# Interface mutations in a minibinder against an addiction module antidote protein

The target is the addiction module antidote protein from Sphingomonadales.

Target sequence: MIRIDDAEPPPYAANRSQKGVPLLSTSTTASAAATIAALARPQDVRALSLTALHVVMAMRLSAMFERAGRDPIPDLAQRYRSIETAAAVHALVRRVIRTWPERFLVNRPCQLTMTPDEATLAAMVRHALLADNEGFAGMLQGFVRADRQDGLYHATQHAAALLSGRSA

Starting minibinder sequence: MTEEERKLRKEYLDDLREELKKYKDKELVYKLVRLLIAKEFGSKIDSILFVEKENGEYVFYLSKKATDEELDMIIEIIDVFFEYMNR

The predicted pose of the binder on its target:
Amino acid sequence: MIRIDDAEPPPYAANRSQKGVPLLSTSTTASAAATIAALARPQDVRALSLTALHVVMAMRLSAMFERAGRDPIPDLAQRYRSIETAAAVHALVRRVIRTWPERFLVNRPCQLTMTPDEATLAAMVRHALLADNEGFAGMLQGFVRADRQDGLYHATQHAAALLSGRSA
Amino acid sequence: MTEEERKLRKEYLDDLREELKKYKDKELVYKLVRLLIAKEFGSKIDSILFVEKENGEYVFYLSKKATDEELDMIIEIIDVFFEYMNR
């Protein structure tokens, strides 16, 4: 359902507004098919750095444990051999879920390919490890609210530093 | 809008329709369309589009802060997504 308002909650039956928008693909963007195909292209978890792989797997394992009604932190702490690291990684996972504009689409732990959301999360880790705030924000532009991006950046940096053995 | 612009918009939307048919996972298609809109509209989309899932259904909230032209294009893309979902 589509709703249009100026900050008030609209009824479910709201209609579309007028037409007249210039075609988006004529001068500034790729074709719709090319863009969708690029976004859908499978990315392999085996190409990830170890730190990025740990974060993606933490998201997958957390989703699996939540569906089973179980706490993922003990498993993460054993896996990382650190309660501090597990807490930081889990805090990142929860912040991603809370900040994502919709449900984070996660694959099963055994899947070799990533969803678009998992690929974005892996890229967040890459930019955070490089201390590249501009690259981090740029990749989330138009998807994650701008006022939420700094919190994601710092949580990602903290978790990534602990995972990579870089303690404060 | 010129006749040429209308034809190019139709071609863009038809191209999207055909591409989405290649995917069977409805949740994946939602993500692809959401990301397509984000790429086409850039940072401005943060102030003009919100999406929530209510009672198992996607609800797209659009702000009047967008121009009528921007709203119409976003609405047409979303309509293509709902055509896919209702198959």

Nothing here is measured in a laboratory: structures and outcomes alike are computed predictions.

## Contacts along the binder's helices and second strand

Given D72E, the first candidate, binding is expected to be essentially unaltered. Asp72, in the binder's third helix, rests against target Lys19, whereas the longer glutamate keeps the charge but finds no lasting partner. Contacts appear elsewhere, including a salt bridge from binder Lys65 to target Glu8, without any net benefit. The starting design remains the running best.

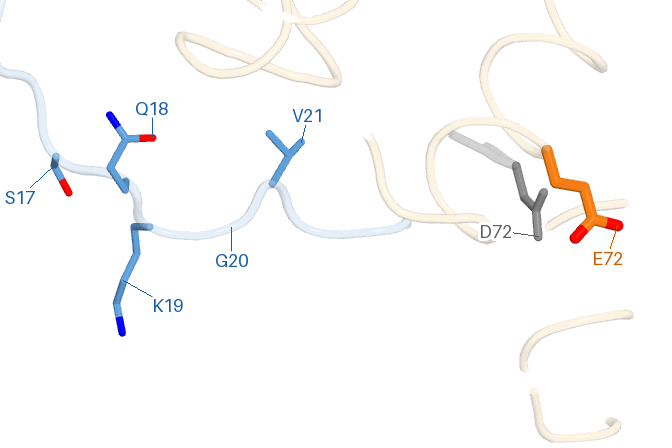
The D72E site beside target Ser17 to Val21, with the old side chain in gray, the new one in orange and target residues in blue. Throughout, dashed lines are the polar contacts of just the one model drawn; some don't hold up in repeat predictions, and the text doesn't count them.

Against the target, the L36K form is predicted to perform worse than the running best. Leu36, in the binder's second helix, lies against target Thr35 and Ile36. Lysine still reaches both and adds target Ala32 as the binder shifts position, so the difficulty is probably chemical: a charged group is costly to bury against a largely nonpolar helical face. Leucine is retained.

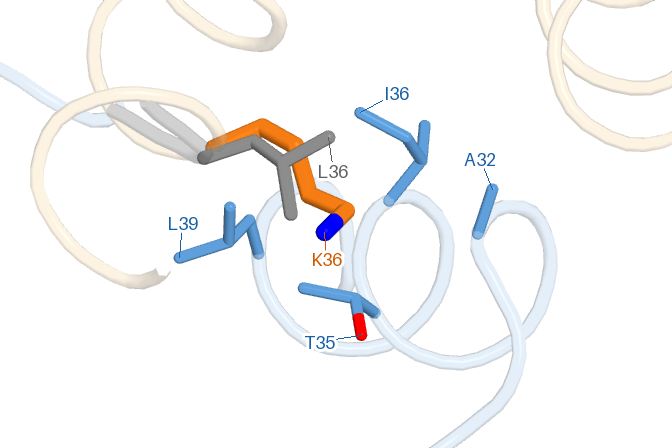
L36K with target Ala32, Thr35, Ile36 and Leu39.

In terms of modelled binding, E57V leaves the binder on par with the running best. Glu57, in the binder's second strand, only grazes target Met1, and valine makes no persistent contact. With so little interaction at stake, exchanging an acid for a small hydrophobic group appears to matter little, and the mutation is not kept.

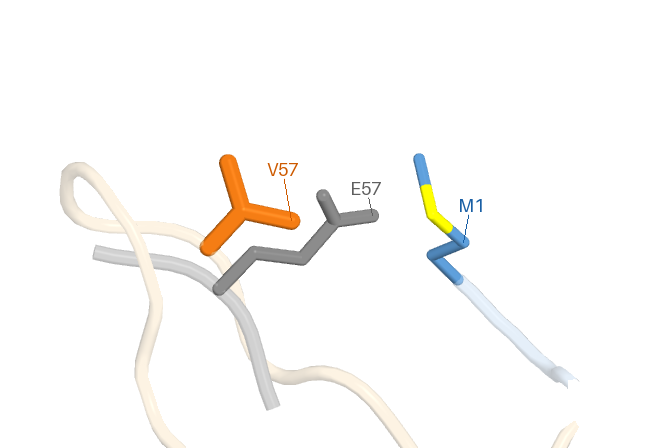
E57V shown with target Met1.

For F82Y, the prediction is likely no change in binding. Phe82, in the binder's third helix, touches target Met1. Tyrosine preserves that contact, adds a hydrogen bond to the same residue's backbone and reaches target Ile2. The binder also moves, so that its Arg34 bonds to the backbone of target Gly142 and Phe143, while its Glu27 and Ala38 part from target Leu105 and Gly142, respectively. These gains and losses may cancel, and phenylalanine stays.

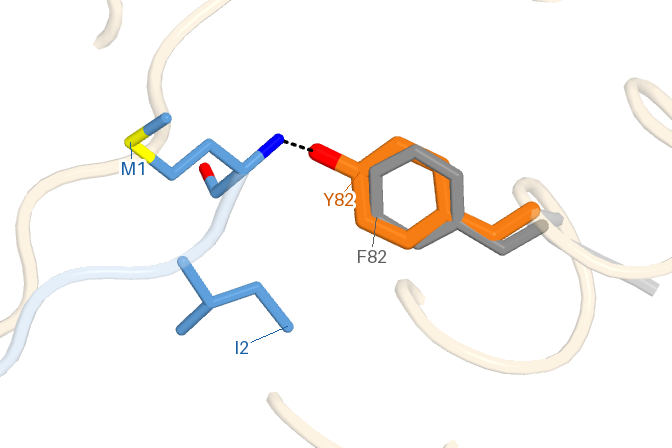
F82Y alongside target Met1 and Ile2.

The expected effect of Y23M on affinity is detrimental. Tyr23 sits in the loop between the binder's first two helices and spans target Ile36 and Ala40. Methionine reaches only the isoleucine, and binder Leu20 loses its own contact with that residue. The broad, rigid ring plausibly covers this nonpolar patch and supports its neighbours in a way that a flexible chain cannot. The candidate is discarded.

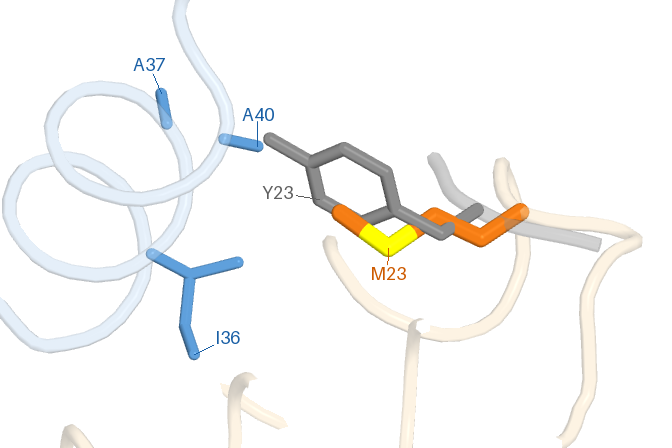
Y23M with target Ile36, Ala37 and Ala40.

## The target's loops and the helical face around its Ile36

Predicted binding with I45F+Y58F holds at about the same level. Ile45, at the end of the binder's second helix, touches target Gly142, but its replacement has no stable partner. In the second strand, binder position 58 exchanges a backbone hydrogen bond with target Met1 for contact with target Glu102. Binder Arg34 gains contacts with target Pro101 and Phe143, while binder Tyr30 loses its hydrogen bond to target Glu102. The separate effects of the mutations are unknown, and neither is carried forward.

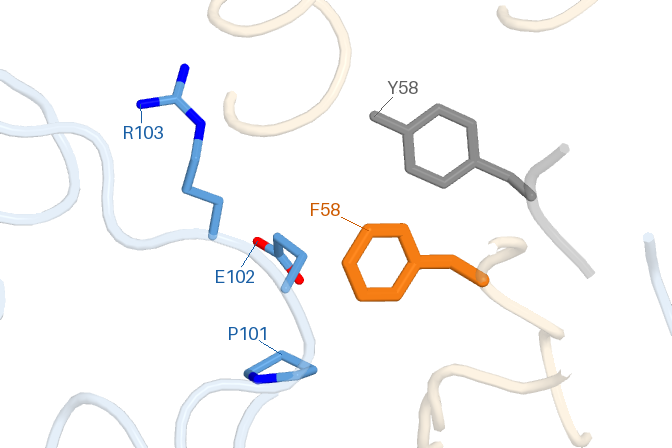
The Y58F site with target Pro101, Glu102 and Arg103.

Given R9Y+D46G, binding is expected to improve. Arg9, in the binder's first helix, only brushes target Gly20 and Pro22, whereas tyrosine settles against target Leu24. In the loop after the second helix, binder Asp46 lies against target Arg145; glycine gives this up and makes only slight contact with target Gly142. The binder repositions, and its Arg34 gains a hydrogen bond to the backbone of that target glycine.

An aromatic ring is a reasonable partner for leucine, and glycine may let the binder's loop bend more freely, but neither mutation is tested alone and so neither can take the credit. The pair becomes part of the running best.

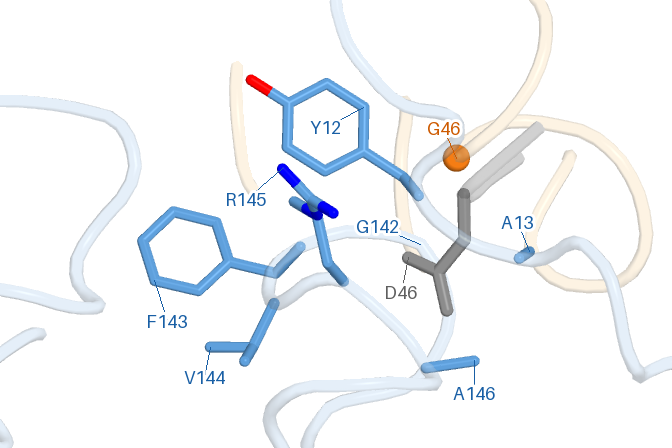
The D46G site with target Tyr12, Ala13 and the stretch from Gly142 to Ala146.

The L35V form is predicted to bind the target less well than the new running best. Both leucine and valine at this position in the binder's second helix touch target Leu39. Elsewhere, binder Ala38 and Phe41 separate from target Gly142 and Leu23, respectively, and new contacts with target Gln18 and Gln141 apparently fail to compensate. Valine is shorter and branches next to the backbone, which suits helices poorly and may alter how this one is seated. Leucine remains in place.

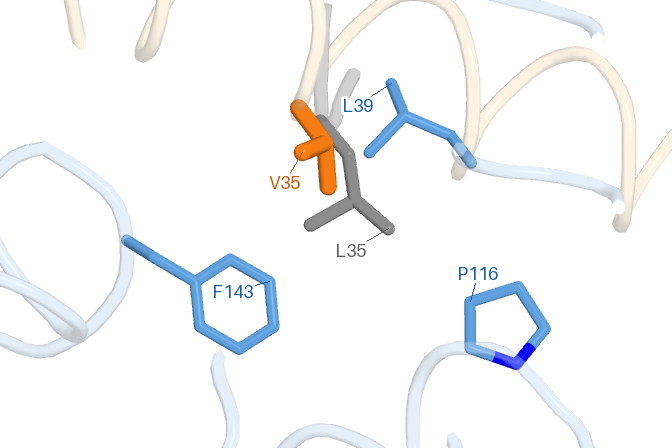
L35V among target Leu39, Pro116 and Phe143.

In computed binding, E19D makes the binder inferior to the running best. Glu19, in the binder's first helix, extends across target Ala33 and Ile36. Aspartate carries the same charge but is a methylene shorter and reaches only the alanine. Binder Leu20 also leaves target Ile36, binder Ala38 leaves target Gly142, and binder Lys31 loses its hydrogen bond to the backbone of target Arg103. Side-chain length therefore seems important here, and the mutation is rejected.

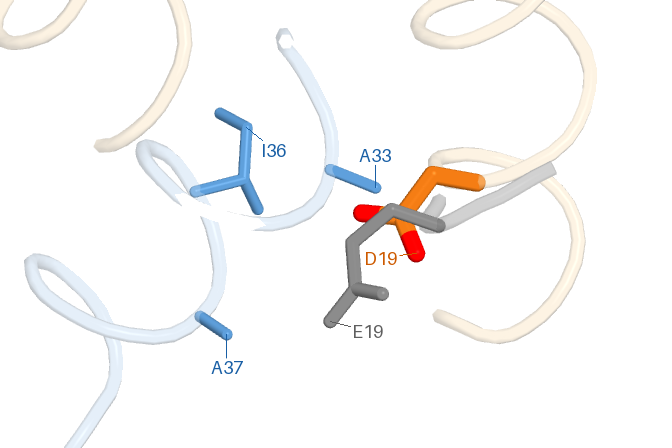
E19D with target Ala33, Ile36 and Ala37.

For E19Q+L36K, the prediction is far worse binding. In the running best, binder Glu19 and Leu36 converge on target Ile36 from the first and second helices. With both replaced, the binder cannot be placed reliably on the target, so no new contacts can be interpreted. The lysine is unfavourable alone in the starting design and probably contributes, but the share due to glutamine is unknown. Both mutations are dropped.

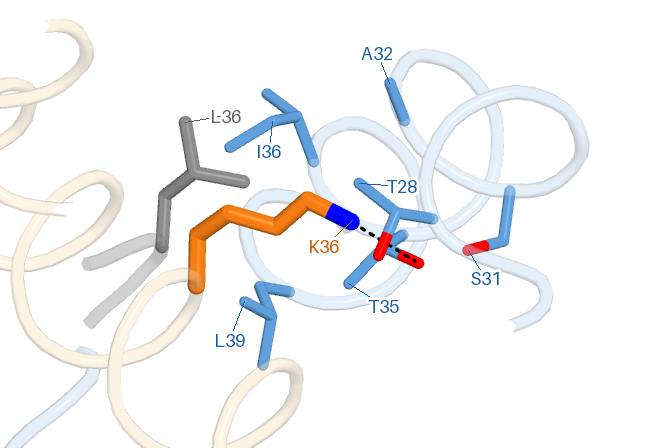
The L36K site with target Thr28, Ser31, Ala32, Thr35, Ile36 and Leu39.

## The binder's strands, first helix and amino terminus

The modelled effect of L49E on affinity is beneficial. Leu49, in the binder's first strand, has no consistent target partner, and glutamate only skims target Pro101. The binder shifts, however, bringing its Arg34 against target Glu102 and its Leu35 and Ala38 against target Phe143. In exchange, its second strand loses contacts with target Met1, and its Arg34 loses the hydrogen bond to target Gly142.

The glutamate's own contact does not explain the gain, which may come from closer seating of the second helix. L49E joins R9Y+D46G in the running best.

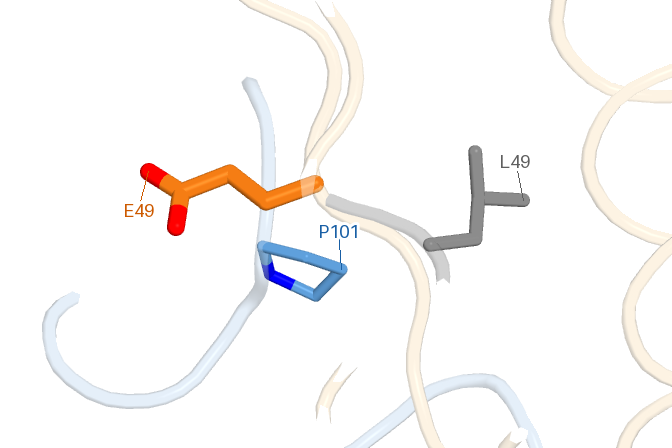
L49E near target Pro101, with the previous binder superimposed on the new pose.

Predicted binding with E19D, now applied to this updated design, worsens sharply. As before, the binder's aspartate keeps target Ala33 but falls short of target Ile36, and binder Leu20 loses that isoleucine too. The same local losses in two backgrounds strengthen the inference that glutamate's longer aliphatic stem helps to cover this patch. They do not explain why the penalty is larger here. Glutamate is again retained.

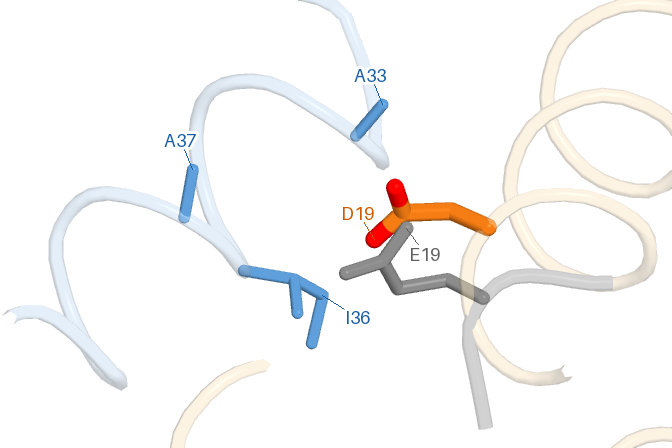
E19D in the updated design, beside target Ala33, Ile36 and Ala37.

Given V59Y, binding is expected to stay much the same. Val59, in the binder's second strand, makes no sustained target contact in the running best. Tyrosine reaches target Asp5, and the adjacent binder Phe60 comes to rest on target Ile4. The target's amino-terminal segment changes partners from one candidate to another, so it may be too mobile to reward such additions. The mutation is set aside.

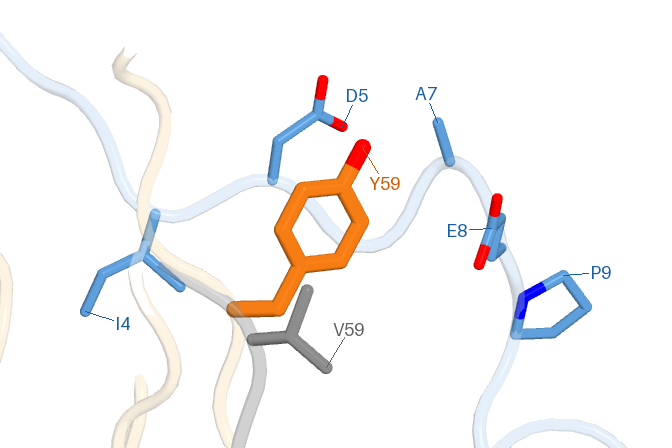
V59Y with target Ile4, Asp5, Ala7, Glu8 and Pro9.

Against the target, the M1Y form is computed to perform worse than the running best. Neither methionine nor tyrosine at the binder's amino terminus maintains contact with the target. The binder's placement changes, but the contacts offer no explanation for the decline. The binder keeps its Met1.

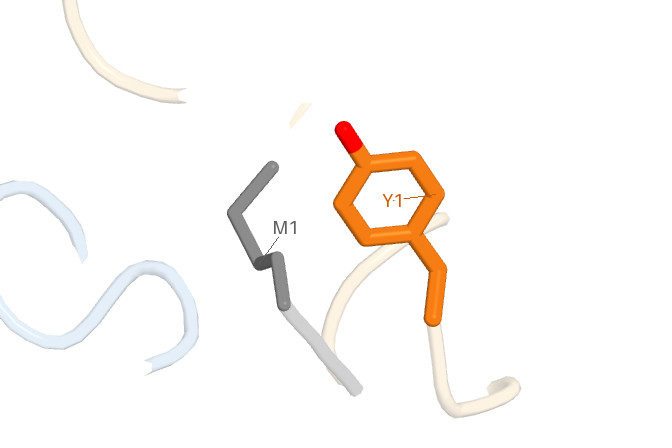
M1Y with the previous binder superimposed on the new pose and no target residue near enough to draw.

As far as predicted binding goes, F60I leaves the binder level with the running best. Phe60, in the binder's second strand, has no regular partner at this stage. Isoleucine contacts target Ile2 and Ile4, and its backbone forms a hydrogen bond with that of target Arg3. Although a β-branched residue suits strand pairing, engaging this end of the target again brings no evident advantage, and the candidate is not adopted.

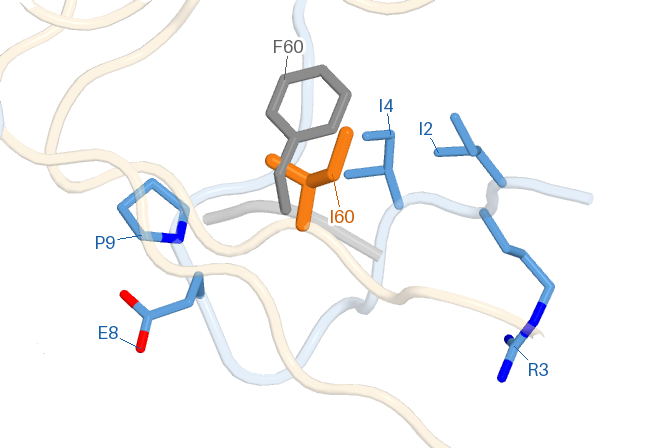
F60I with target Ile2, Arg3, Ile4, Glu8 and Pro9.

## The target loop at Leu23 and Leu24

For M73F, the prediction is likely better binding. Met73, in the binder's third helix, touches target Leu23, while phenylalanine covers both target Leu23 and Leu24. As the complex adjusts, binder Glu40 gains a hydrogen bond to target Thr35 and binder Ser47 meets target Gly142, although binder Arg34 leaves target Phe143. The ring plausibly offers the adjacent leucines a broader, firmer nonpolar surface than methionine does. M73F is added to the running best.

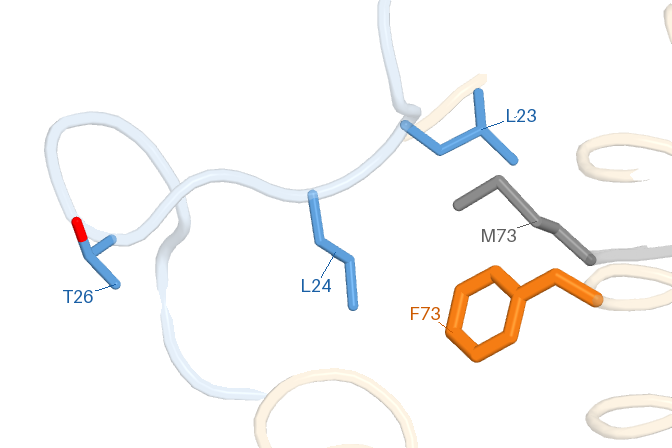
M73F with target Leu23, Leu24 and Thr26.

No appreciable effect on affinity is expected from F41W. Phe41, in the binder's second helix, already lies against target Leu23 and Leu24. Tryptophan keeps both contacts and adds a hydrogen bond to the backbone of target Leu23. The smaller ring may already provide enough cover, and the new bond may do little more than replace one to water. Phenylalanine is retained.

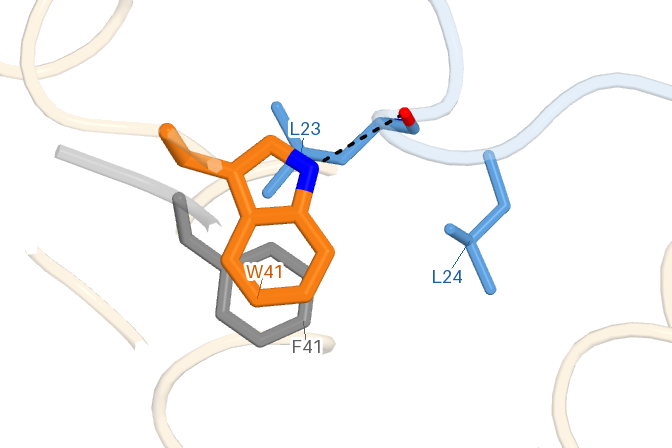
F41W beside target Leu23 and Leu24.

## The interface as a whole

The best design overall carries R9Y+D46G+L49E+M73F. It is predicted to bind far better than the starting design, and its interface is modelled with confidence.

Final minibinder sequence: MTEEERKLYKEYLDDLREELKKYKDKELVYKLVRLLIAKEFGSKIGSIEFVEKENGEYVFYLSKKATDEELDFIIEIIDVFFEYMNR

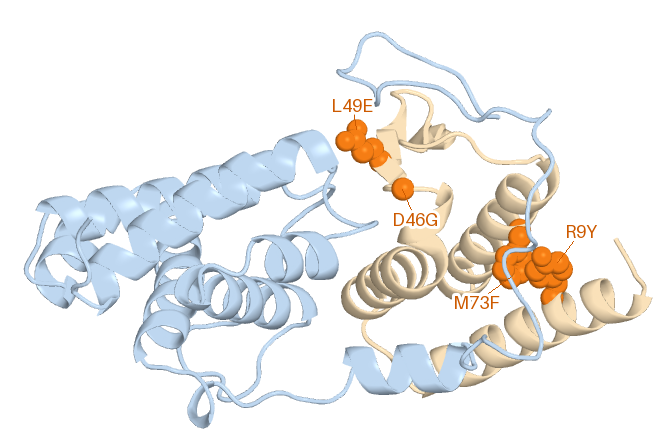
The whole final complex, with the target in pale blue, the binder in pale orange and side chains that differ from the start as orange spheres.

The predictions favour, above all, close nonpolar cover of the target helix from Ala32 to Ala40. Binder Leu16, Glu19, Leu20, Tyr23, Leu32 and Leu36 surround target Ile36, while binder Leu35 meets target Leu39, Pro116 and Phe143. Among the residues compared, the binder does best with the reach of glutamate at position 19, an aromatic ring at 23 and leucine at 35 and 36.

The target's Leu23 and Leu24 form a second hydrophobic site, where the predictions favour aromatic partners, supplied by binder Tyr9, Tyr12, Phe41 and Phe73. The evidence is most direct at position 73, since the tyrosine at 9 arrives together with the loop glycine at 46, and enlarging the ring at 41 adds nothing evident.

Complementary charges border these patches in the final model. Binder Glu27 pairs with target Arg103, binder Lys31 with target Glu102 and Asp117, and binder Arg34 with target Glu102, although none of these positions is tested by mutation. Binder Glu49 forms salt bridges with target Arg145 and Arg148 in the final complex. These are absent when the glutamate is first introduced, but they suggest why an acid suits the position.

The predictions argue against shortening binder residues 19 or 35, replacing the ring at 23 with methionine, placing lysine at 36 or, for reasons that remain unclear, starting the chain with tyrosine. They show little return from added contacts with the target's amino-terminal segment. What they favour is a binder that keeps target Ile36 enclosed, presents aromatic rings to the target's paired leucines and matches the charges around them.